Side-chain requirements of a nanobody modelled against a DivIVA domain-containing protein

The target was a DivIVA domain-containing protein from Streptosporangiaceae, with the sequence: MRDRHLVDDVNEPASRYAFDVVMRGYDRHLVHDLLQRVEKTLTGTANELERITPDAIRMAKLKVAFRGYHRSQVDAALLDCVRRLEKA

The starting nanobody, numbered sequentially along its chain, was: EVQLVESGGGLVEAGGSLRLSCVASGLNLFLYAMAWFRQVPGQEREFVSHINQAGSRTYYADSVKGRFTISRDNAKNAMYLQMNELKPDDTAVYYCAALASRDADRPPPESYDFWGQGTQVTVSS

Folding the sequences together gives this model.
């Protein structure tokens, strides 16, 4: 049984980004974790373990899953995230 | 550990073609601008070509314009240089380089964050 708190639905109303679920896309838990850490860092609510830098995203291991988020959509979102973090 | 690895170099006759590849590990190339440089022993590294993160903007040194084509395949974490109509003057060690910081049209060599170890291209007449 899937844990609801570990899977971020691309249609979640508070989500800044939306992604299609496709075959051989990026691991959804990985993408959710990265995006959550970005938002917490930008709002100043991230703890030491949650804080993330542009370089951490640039070097993150973006695992591909059997069913995952559309890679080009996530690529665009992560580039936006890096730019947002660099402006903050 | 970050690595950029070039391949595809070799010996080719003048007028021939080669395709160089640069494959990265430890970083996500779609978040980097990328470039090719070349170097002849005893000379400064020479700019060859540059491509932005999206692949929508490319730049070439005048000496290679029209003959070389830079491209990237972000799904393969790779960048390429297609070299056509090769001349003896193209003989050099070719290096790929990655720039993490904000885009510039033609960043100077010292601004690049990561470099490969190079691949030899030798063009015989």
């Amino acid at each position: 049984m899937r844990d609801r708190h570990l899977v971020d639905d691309v249609n979640e109303p508070a989500s800044r980004y939306a992604f299609d679920v496709v075959m051989r896309g990026y691991d959804r838990h990985l993408v959710h974790d990265l995006l959550q850490r970005v938002e917490k860092t930008l709002t100043g609510t991230a703890n030491e373990l949650e804080r993330i830098t542009p370089d951490a995203i640039r070097m993150a291991k973006l695992k591909v899953a059997f069913r995952g988020y559309h890679r080009s959509q996530v690529d665009a979102a992560l580039l936006d995230c890096v730019r947002r973090l660099e402006k903050a | 550990e970050v690595q950029l690895v070039e391949s595809g170099g070799g010996l080719v006759e003048a007028g021939g073609s080669l395709r160089l590849s640069c494959v990265a590990s430890g970083l996500n190339l779609f978040l980097y601008a990328m470039a090719w440089f070349r170097q002849v022993p005893g000379q400064e590294r020479e700019f060859v070509s540059h491509i932005n993160q999206a692949g929508s903007r490319t730049y070439y040194a005048d000496s290679v314009k029209g003959r070389f084509t830079i491209s990237r395949d972000n799904a393969k974490n790779a960048m390429y240089l297609q070299m056509n109509e090769l001349k003896p003057d193209d003989t050099a060690v070719y290096y790929c380089a990655a720039l993490a910081s904000r885009d510039a049209d033609r960043p100077p060599p010292e601004s690049y964050d990561f470099w490969g170890q190079g691949t030899q291209v030798t063009v015989s007449s």

All structures, and all judgements of whether binding rose, fell or held, were computed rather than measured.

The first design combined R57S in CDR2 with A100S and R102L in CDR3. Ala100 had packed against target Arg58, while neither arginine had made a steady contact. So edited, the binder was predicted to bind more strongly, and it became the working design. Ser100 kept the packing and added a backbone hydrogen bond to target Arg58, Leu102 settled against target Val82 and Arg83, and Ser57 made no lasting contact. Leucine plausibly suited valine and the aliphatic stem of arginine, although no single substitution could be credited.

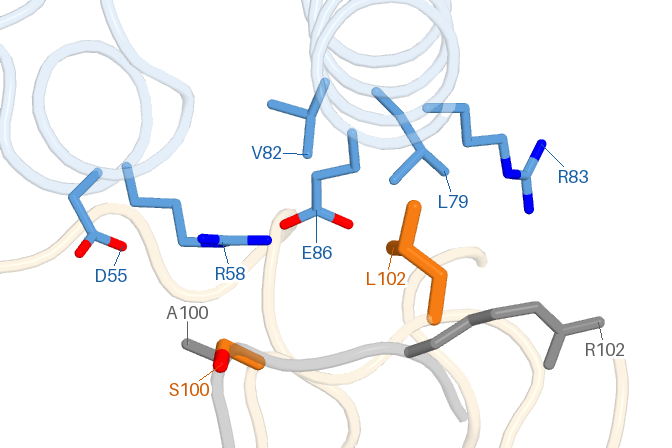
R102L and A100S near target Arg58, Val82 and Arg83, with old side chains in gray, new ones in orange and target residues in blue. Dashes in these pictures mark polar contacts in a single prediction; the text goes by what most predictions agree on, which may be fewer bonds.

S100M then replaced the serine lying against target Arg58. With this substitution, the predicted association deteriorated sharply, and it was not kept. No reliable binding mode emerged, so the cause was uncertain; a long nonpolar side chain may have been ill suited to a site near target Asp55 and Arg58.

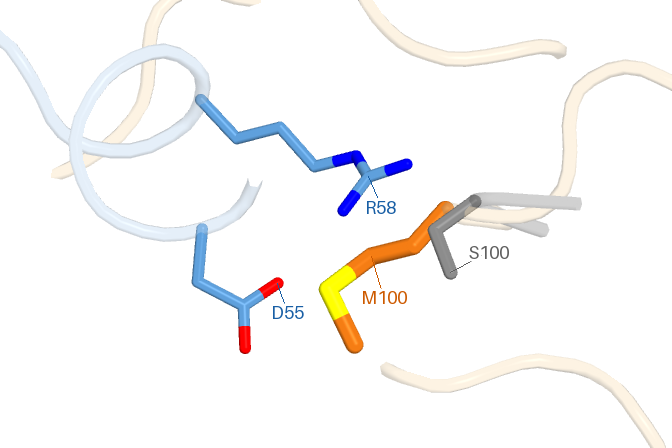
S100M beside target Asp55 and Arg58.

The next design joined N28Y and Y32L in CDR1 with S100G. All three original residues touched target Arg58. Asn28 also packed on target Leu62 and hydrogen-bonded to the backbone of target Ile57, Arg58 and Ala60. Together, the substitutions gave a severely compromised predicted affinity and were discarded. The binder could not be placed with confidence, and loss of the asparagine's hydrogen bonds was one of several possible causes.

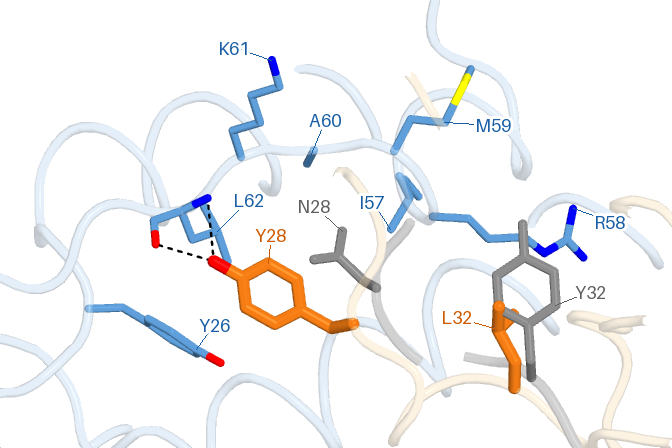
N28Y and Y32L near target Ile57, Arg58, Ala60 and Leu62.

F30L and Y32I exchanged two CDR1 rings for aliphatic side chains. Phe30 had rested on target Leu62, Asp75 and Leu78, and Tyr32 on target Arg58. Relative to the working design, the pair was likely to be highly detrimental to binding and was dropped. The model found no convincing arrangement, perhaps because branched side chains could not replace the broad face of one or both rings.

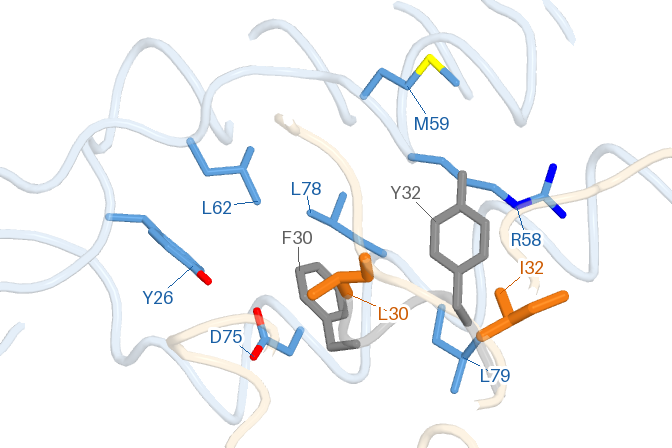
F30L and Y32I, laid onto the earlier pose, with target Arg58, Leu62, Asp75 and Leu78.

N28L altered only the asparagine that bonded to the target backbone. It was expected to weaken the complex greatly and was set aside. No dependable pose remained. Leucine approximates asparagine in size but lacks its amide, which suggested that this position needed hydrogen bonding as well as fit.

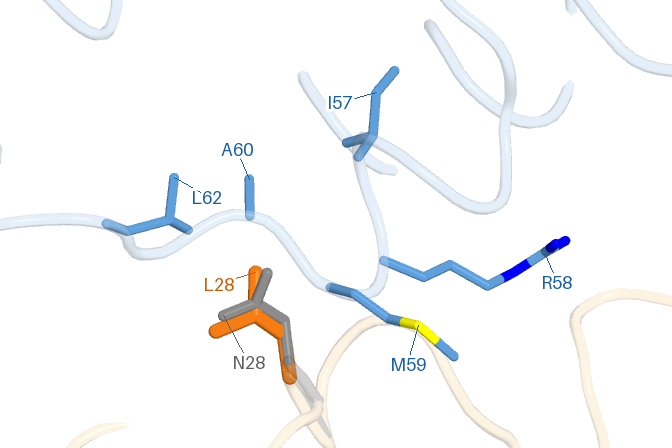
N28L, laid onto the earlier pose, with target Ile57, Arg58, Ala60 and Leu62.

S56D changed a CDR2 residue without steady contacts, and was paired with S100A beside target Arg58. The edited binder was predicted to bind about as strongly, and the working design stayed as it was. Ala100 retained the packing and the backbone hydrogen bond, which needs no hydroxyl. Asp56 stayed clear of the target, while Leu102 gained a contact with target Glu86. Opposing effects could have been hidden within the pair.

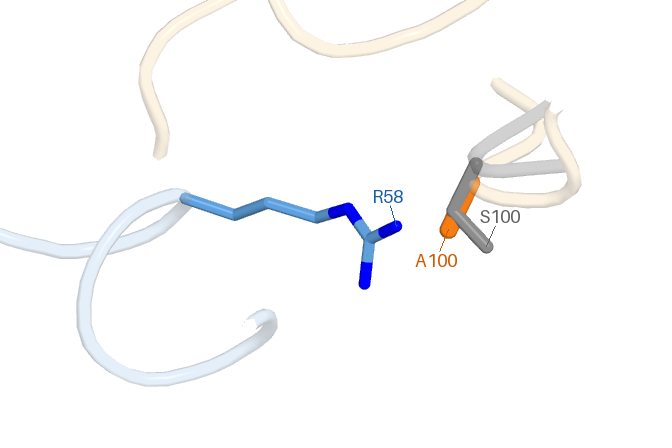
S100A beside target Arg58.

F30R and S100G replaced the ring on target Leu62, Asp75 and Leu78 and the serine on target Arg58. With both, the modelled association deteriorated markedly, and neither was retained. The binder's position was unresolved. Arginine may have fitted poorly between two leucines despite the nearby aspartate, or glycine may have loosened CDR3.

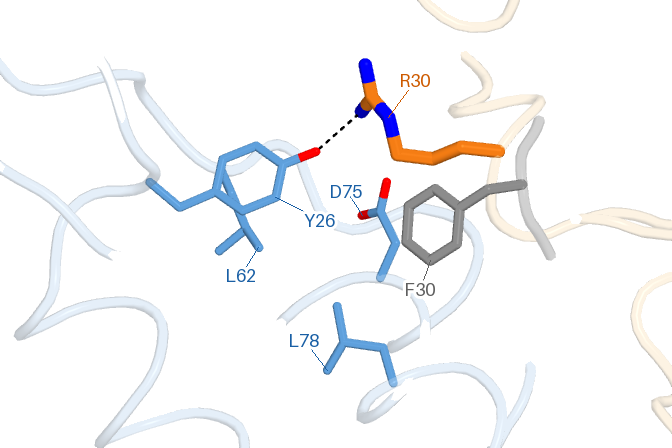
F30R near target Leu62, Asp75 and Leu78.

N28S shortened the backbone-binding asparagine, while L31K put a charge where leucine had packed on target Ile57, Arg58, Leu79 and Val82. Introduced together, they compromised the predicted affinity and were not adopted. The binder took a different pose, with Ser28 hydrogen-bonded to target Asp75, and Lys31 forming a salt bridge with that aspartate and a hydrogen bond to target Tyr26. These polar contacts apparently did not repay the loss of the original bonds and hydrophobic packing.

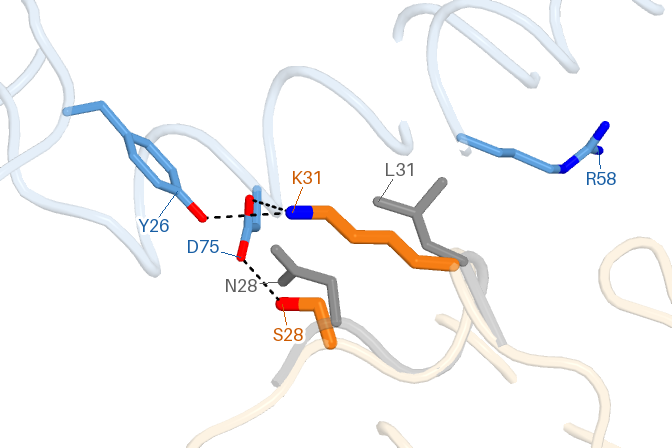
N28S and L31K with target Tyr26, Arg58 and Asp75, the old binder laid onto the new pose.

S101D altered a CDR3 serine with no steady target contact. It was judged likely to benefit binding and entered the working design. Asp101 made no steady contact either, and both the backbone hydrogen bond of Ser100 and the firm packing of Leu102 were lost. The contacts therefore did not explain the gain, although negative charge might have complemented this arginine-rich surface at a distance.

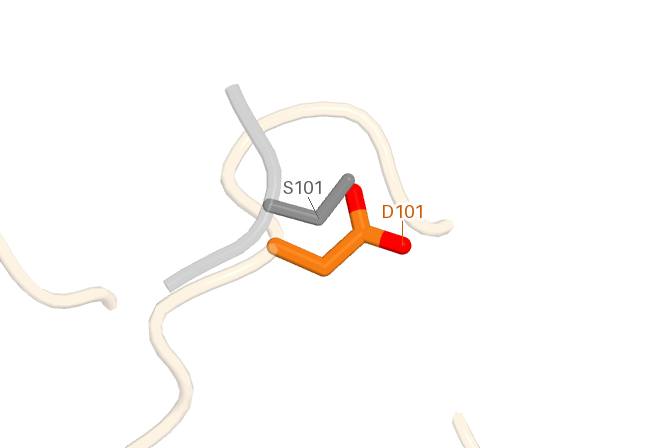
S101D, with no target residue close enough to be drawn.

M34V, S100A and L102R followed. Met34 in CDR1 had no steady contact, Ser100 packed on target Arg58, and Leu102 only grazed target Leu79 and Arg83. The combination was expected to weaken the complex substantially and was discarded. Yet Ala100 and Leu31 each gained a backbone hydrogen bond to target Arg58, and Arg102 lay against target Glu86, with Val34 still out of contact. The added contacts offered no account of the decline.

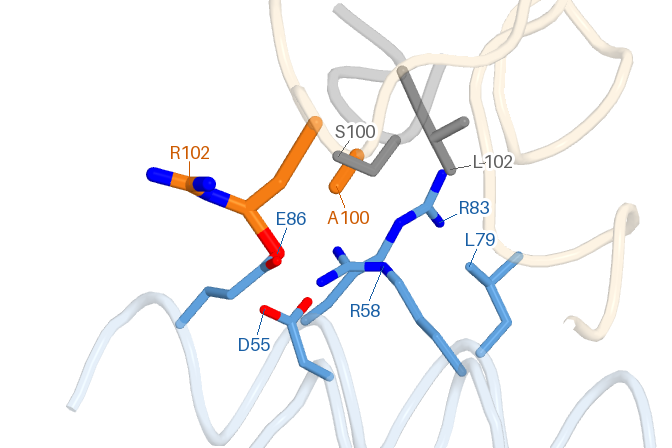
S100A and L102R near target Arg58, Leu79, Arg83 and Glu86.

S100A was then made alone, removing the hydroxyl beside target Arg58. The binder was predicted to bind far less strongly, so serine stayed. Ala100 preserved the packing and Leu102 regained target Arg83, leaving no evident cause. This substitution could have accounted for the preceding decline, and the contrast with its earlier pairing with S56D suggested that its effect depended on the surrounding sequence.

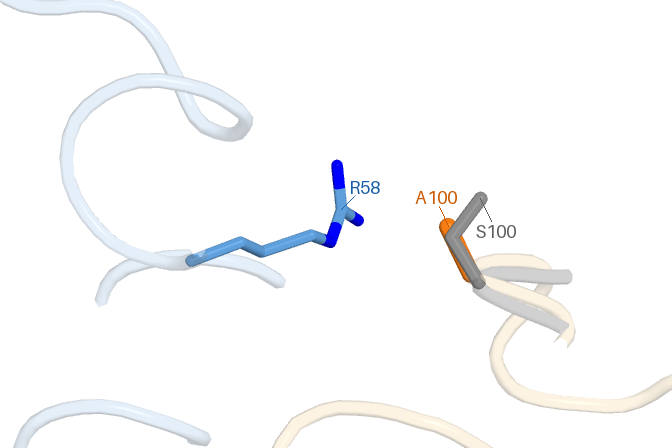
S100A next to target Arg58.

Y32F removed the hydroxyl from the ring on target Arg58, and A104G trimmed a CDR3 residue with no steady contact. With the pair, the predicted association deteriorated steeply, and the working design was unchanged. Phe32 still packed on the arginine and Gly104 made no contact, but Phe114 in CDR3 lost its packing on target Met59, possibly reflecting a shift in that loop.

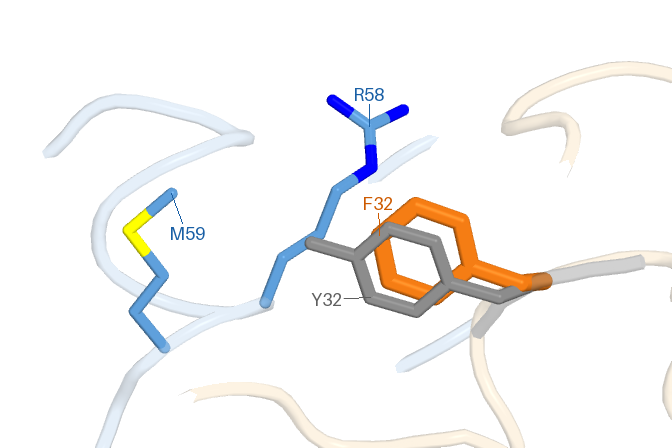
Y32F near target Arg58 and Met59.

N28T placed a shorter polar side chain at the position bonded to the target backbone. It gave a severely compromised predicted affinity and was dropped. No trustworthy pose was obtained. Polarity alone was apparently insufficient, as a hydroxyl has neither the reach nor the geometry of an amide.

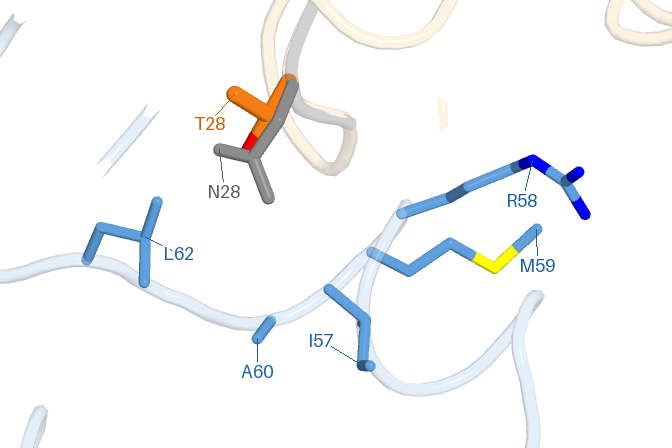
N28T, laid onto the earlier pose, with target Ile57, Arg58, Ala60 and Leu62.

S56D was next made by itself, at the CDR2 serine lacking steady contacts. Relative to the working design, it was likely to be beneficial for binding and was carried forward. Asp56 formed no steady contact, so any effect was presumably indirect, perhaps electrostatic. Its earlier neutral showing might have reflected an offsetting cost of S100A.

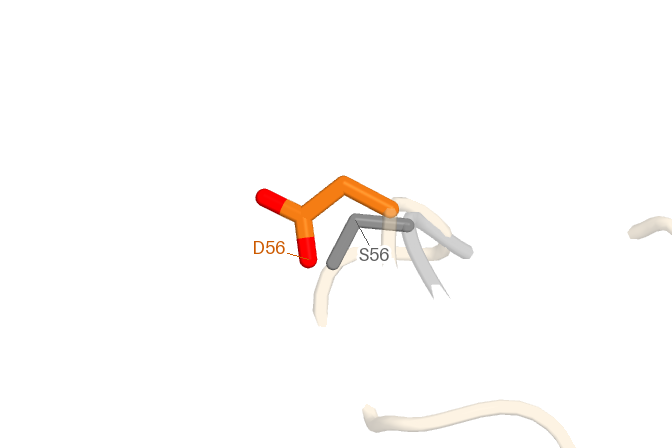
S56D, with no target residue near enough to be shown.

N28H exchanged the amide that bonded to target Ile57, Arg58 and Ala60 for an imidazole. It was expected to weaken the complex considerably and was not kept. His28 retained the packing and main-chain hydrogen bond with target Arg58, but its side chain bonded only to the backbone of target Ala60. Both His28 and Phe30 lacked the former contact with target Leu62. The larger ring seemingly reproduced only part of the asparagine's network while disturbing its neighbour.

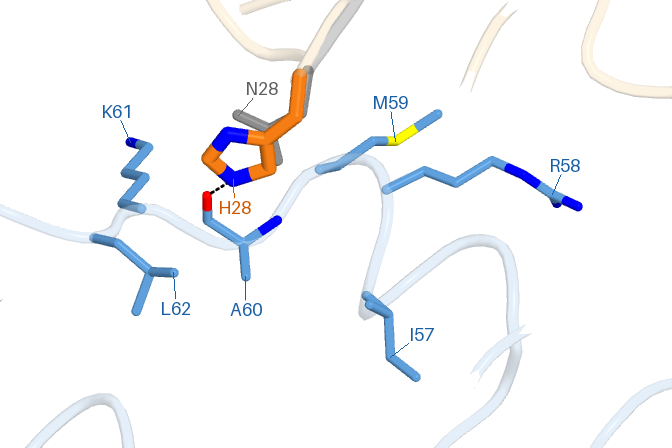
N28H with target Ile57, Arg58, Ala60 and Leu62.

A104G alone removed a methyl group that had no steady target contact. The binder was predicted to bind much less strongly, and alanine was retained. No contact change explained this, though glycine may have made CDR3 too flexible. The substitution was thus enough to account for the earlier loss alongside Y32F.

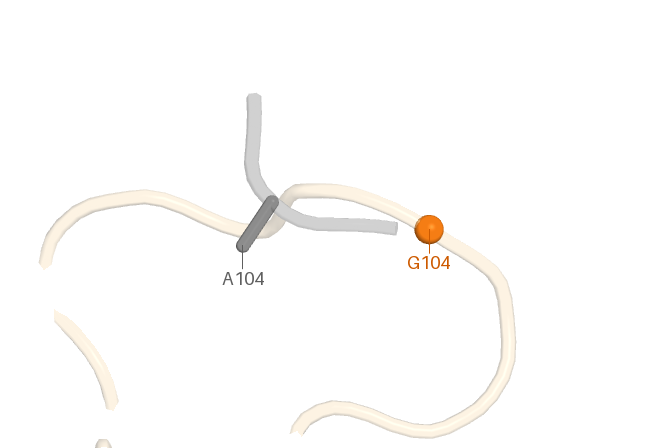
A104G, with the old binder laid onto the new pose and no target residue close enough to be drawn.

F30G stripped away the ring on target Leu62, Asp75 and Leu78, while S100R lengthened the residue on target Arg58. With both, the modelled association deteriorated drastically, and the design was abandoned. No credible pose was found. Loss of the ring was a plausible cause, since every design lacking Phe30 had fared similarly, though it was never changed alone.

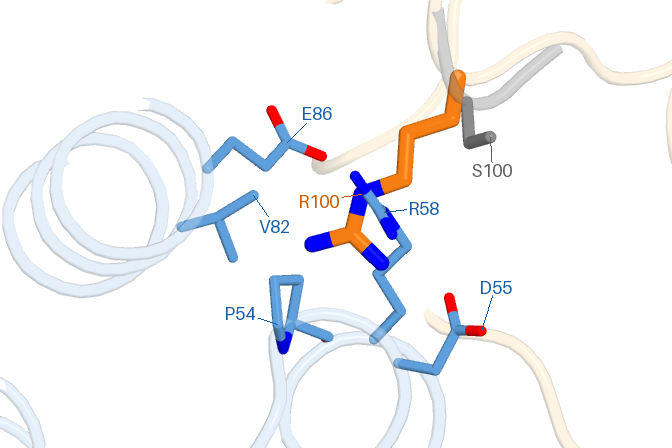
S100R, laid onto the earlier pose, near target Asp55 and Arg58.

Y32F and S100R were then combined, altering two residues that packed on target Arg58. Together they gave an improved predicted affinity and joined the working design. Both kept that packing, Arg100 formed a salt bridge with target Asp55, and Leu27 in CDR1 gained a contact with target Met59. The bridge, which methionine could not have made, may have outweighed repulsion from the nearby target Arg58, although the two substitutions were not separated. The result also pointed to F30G as the main liability in the preceding design.

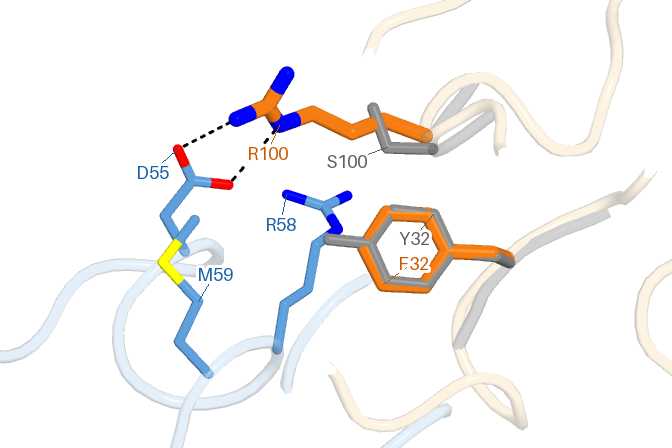
S100R and Y32F near target Asp55, Arg58 and Met59.

This design was the best overall and was predicted, with a confidently modelled interface, to bind far better than the starting nanobody. It carried Y32F, S56D, R57S, A100R, S101D and R102L, giving the sequence: EVQLVESGGGLVEAGGSLRLSCVASGLNLFLFAMAWFRQVPGQEREFVSHINQAGDSTYYADSVKGRFTISRDNAKNAMYLQMNELKPDDTAVYYCAALRDLDADRPPPESYDFWGQGTQVTVSS

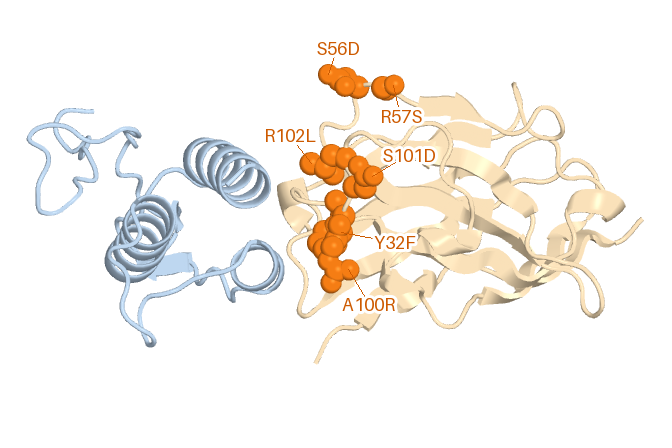
The whole final complex, with the target in pale blue, the binder in pale orange and side chains differing from the start as orange spheres.

The predictions favored a binder anchored by CDR1 around target Arg58. They called for asparagine at position 28 to bond with the backbone of target Ile57, Arg58 and Ala60, as no replacement was tolerated. On the evidence of combined substitutions, they also favored phenylalanine at 30 against target Leu62 and Leu78, a hydrophobic leucine at 31 against target Ile57, Leu79 and Val82, and an aromatic ring at 32 against target Arg58.

Around this core, the preferred model paired Arg100 with target Asp55, set Leu102 and a salt-bridging Asp103 against target Arg83, and covered target Met59 with Val2, Leu27 and Phe114. Aspartates at 56 and 101 helped without steady contacts. The predictions disfavored glycine at 104, methionine at 100, alanine at 100 once Asp101 was present, and designs that traded the hydrophobic packing of CDR1 for charge.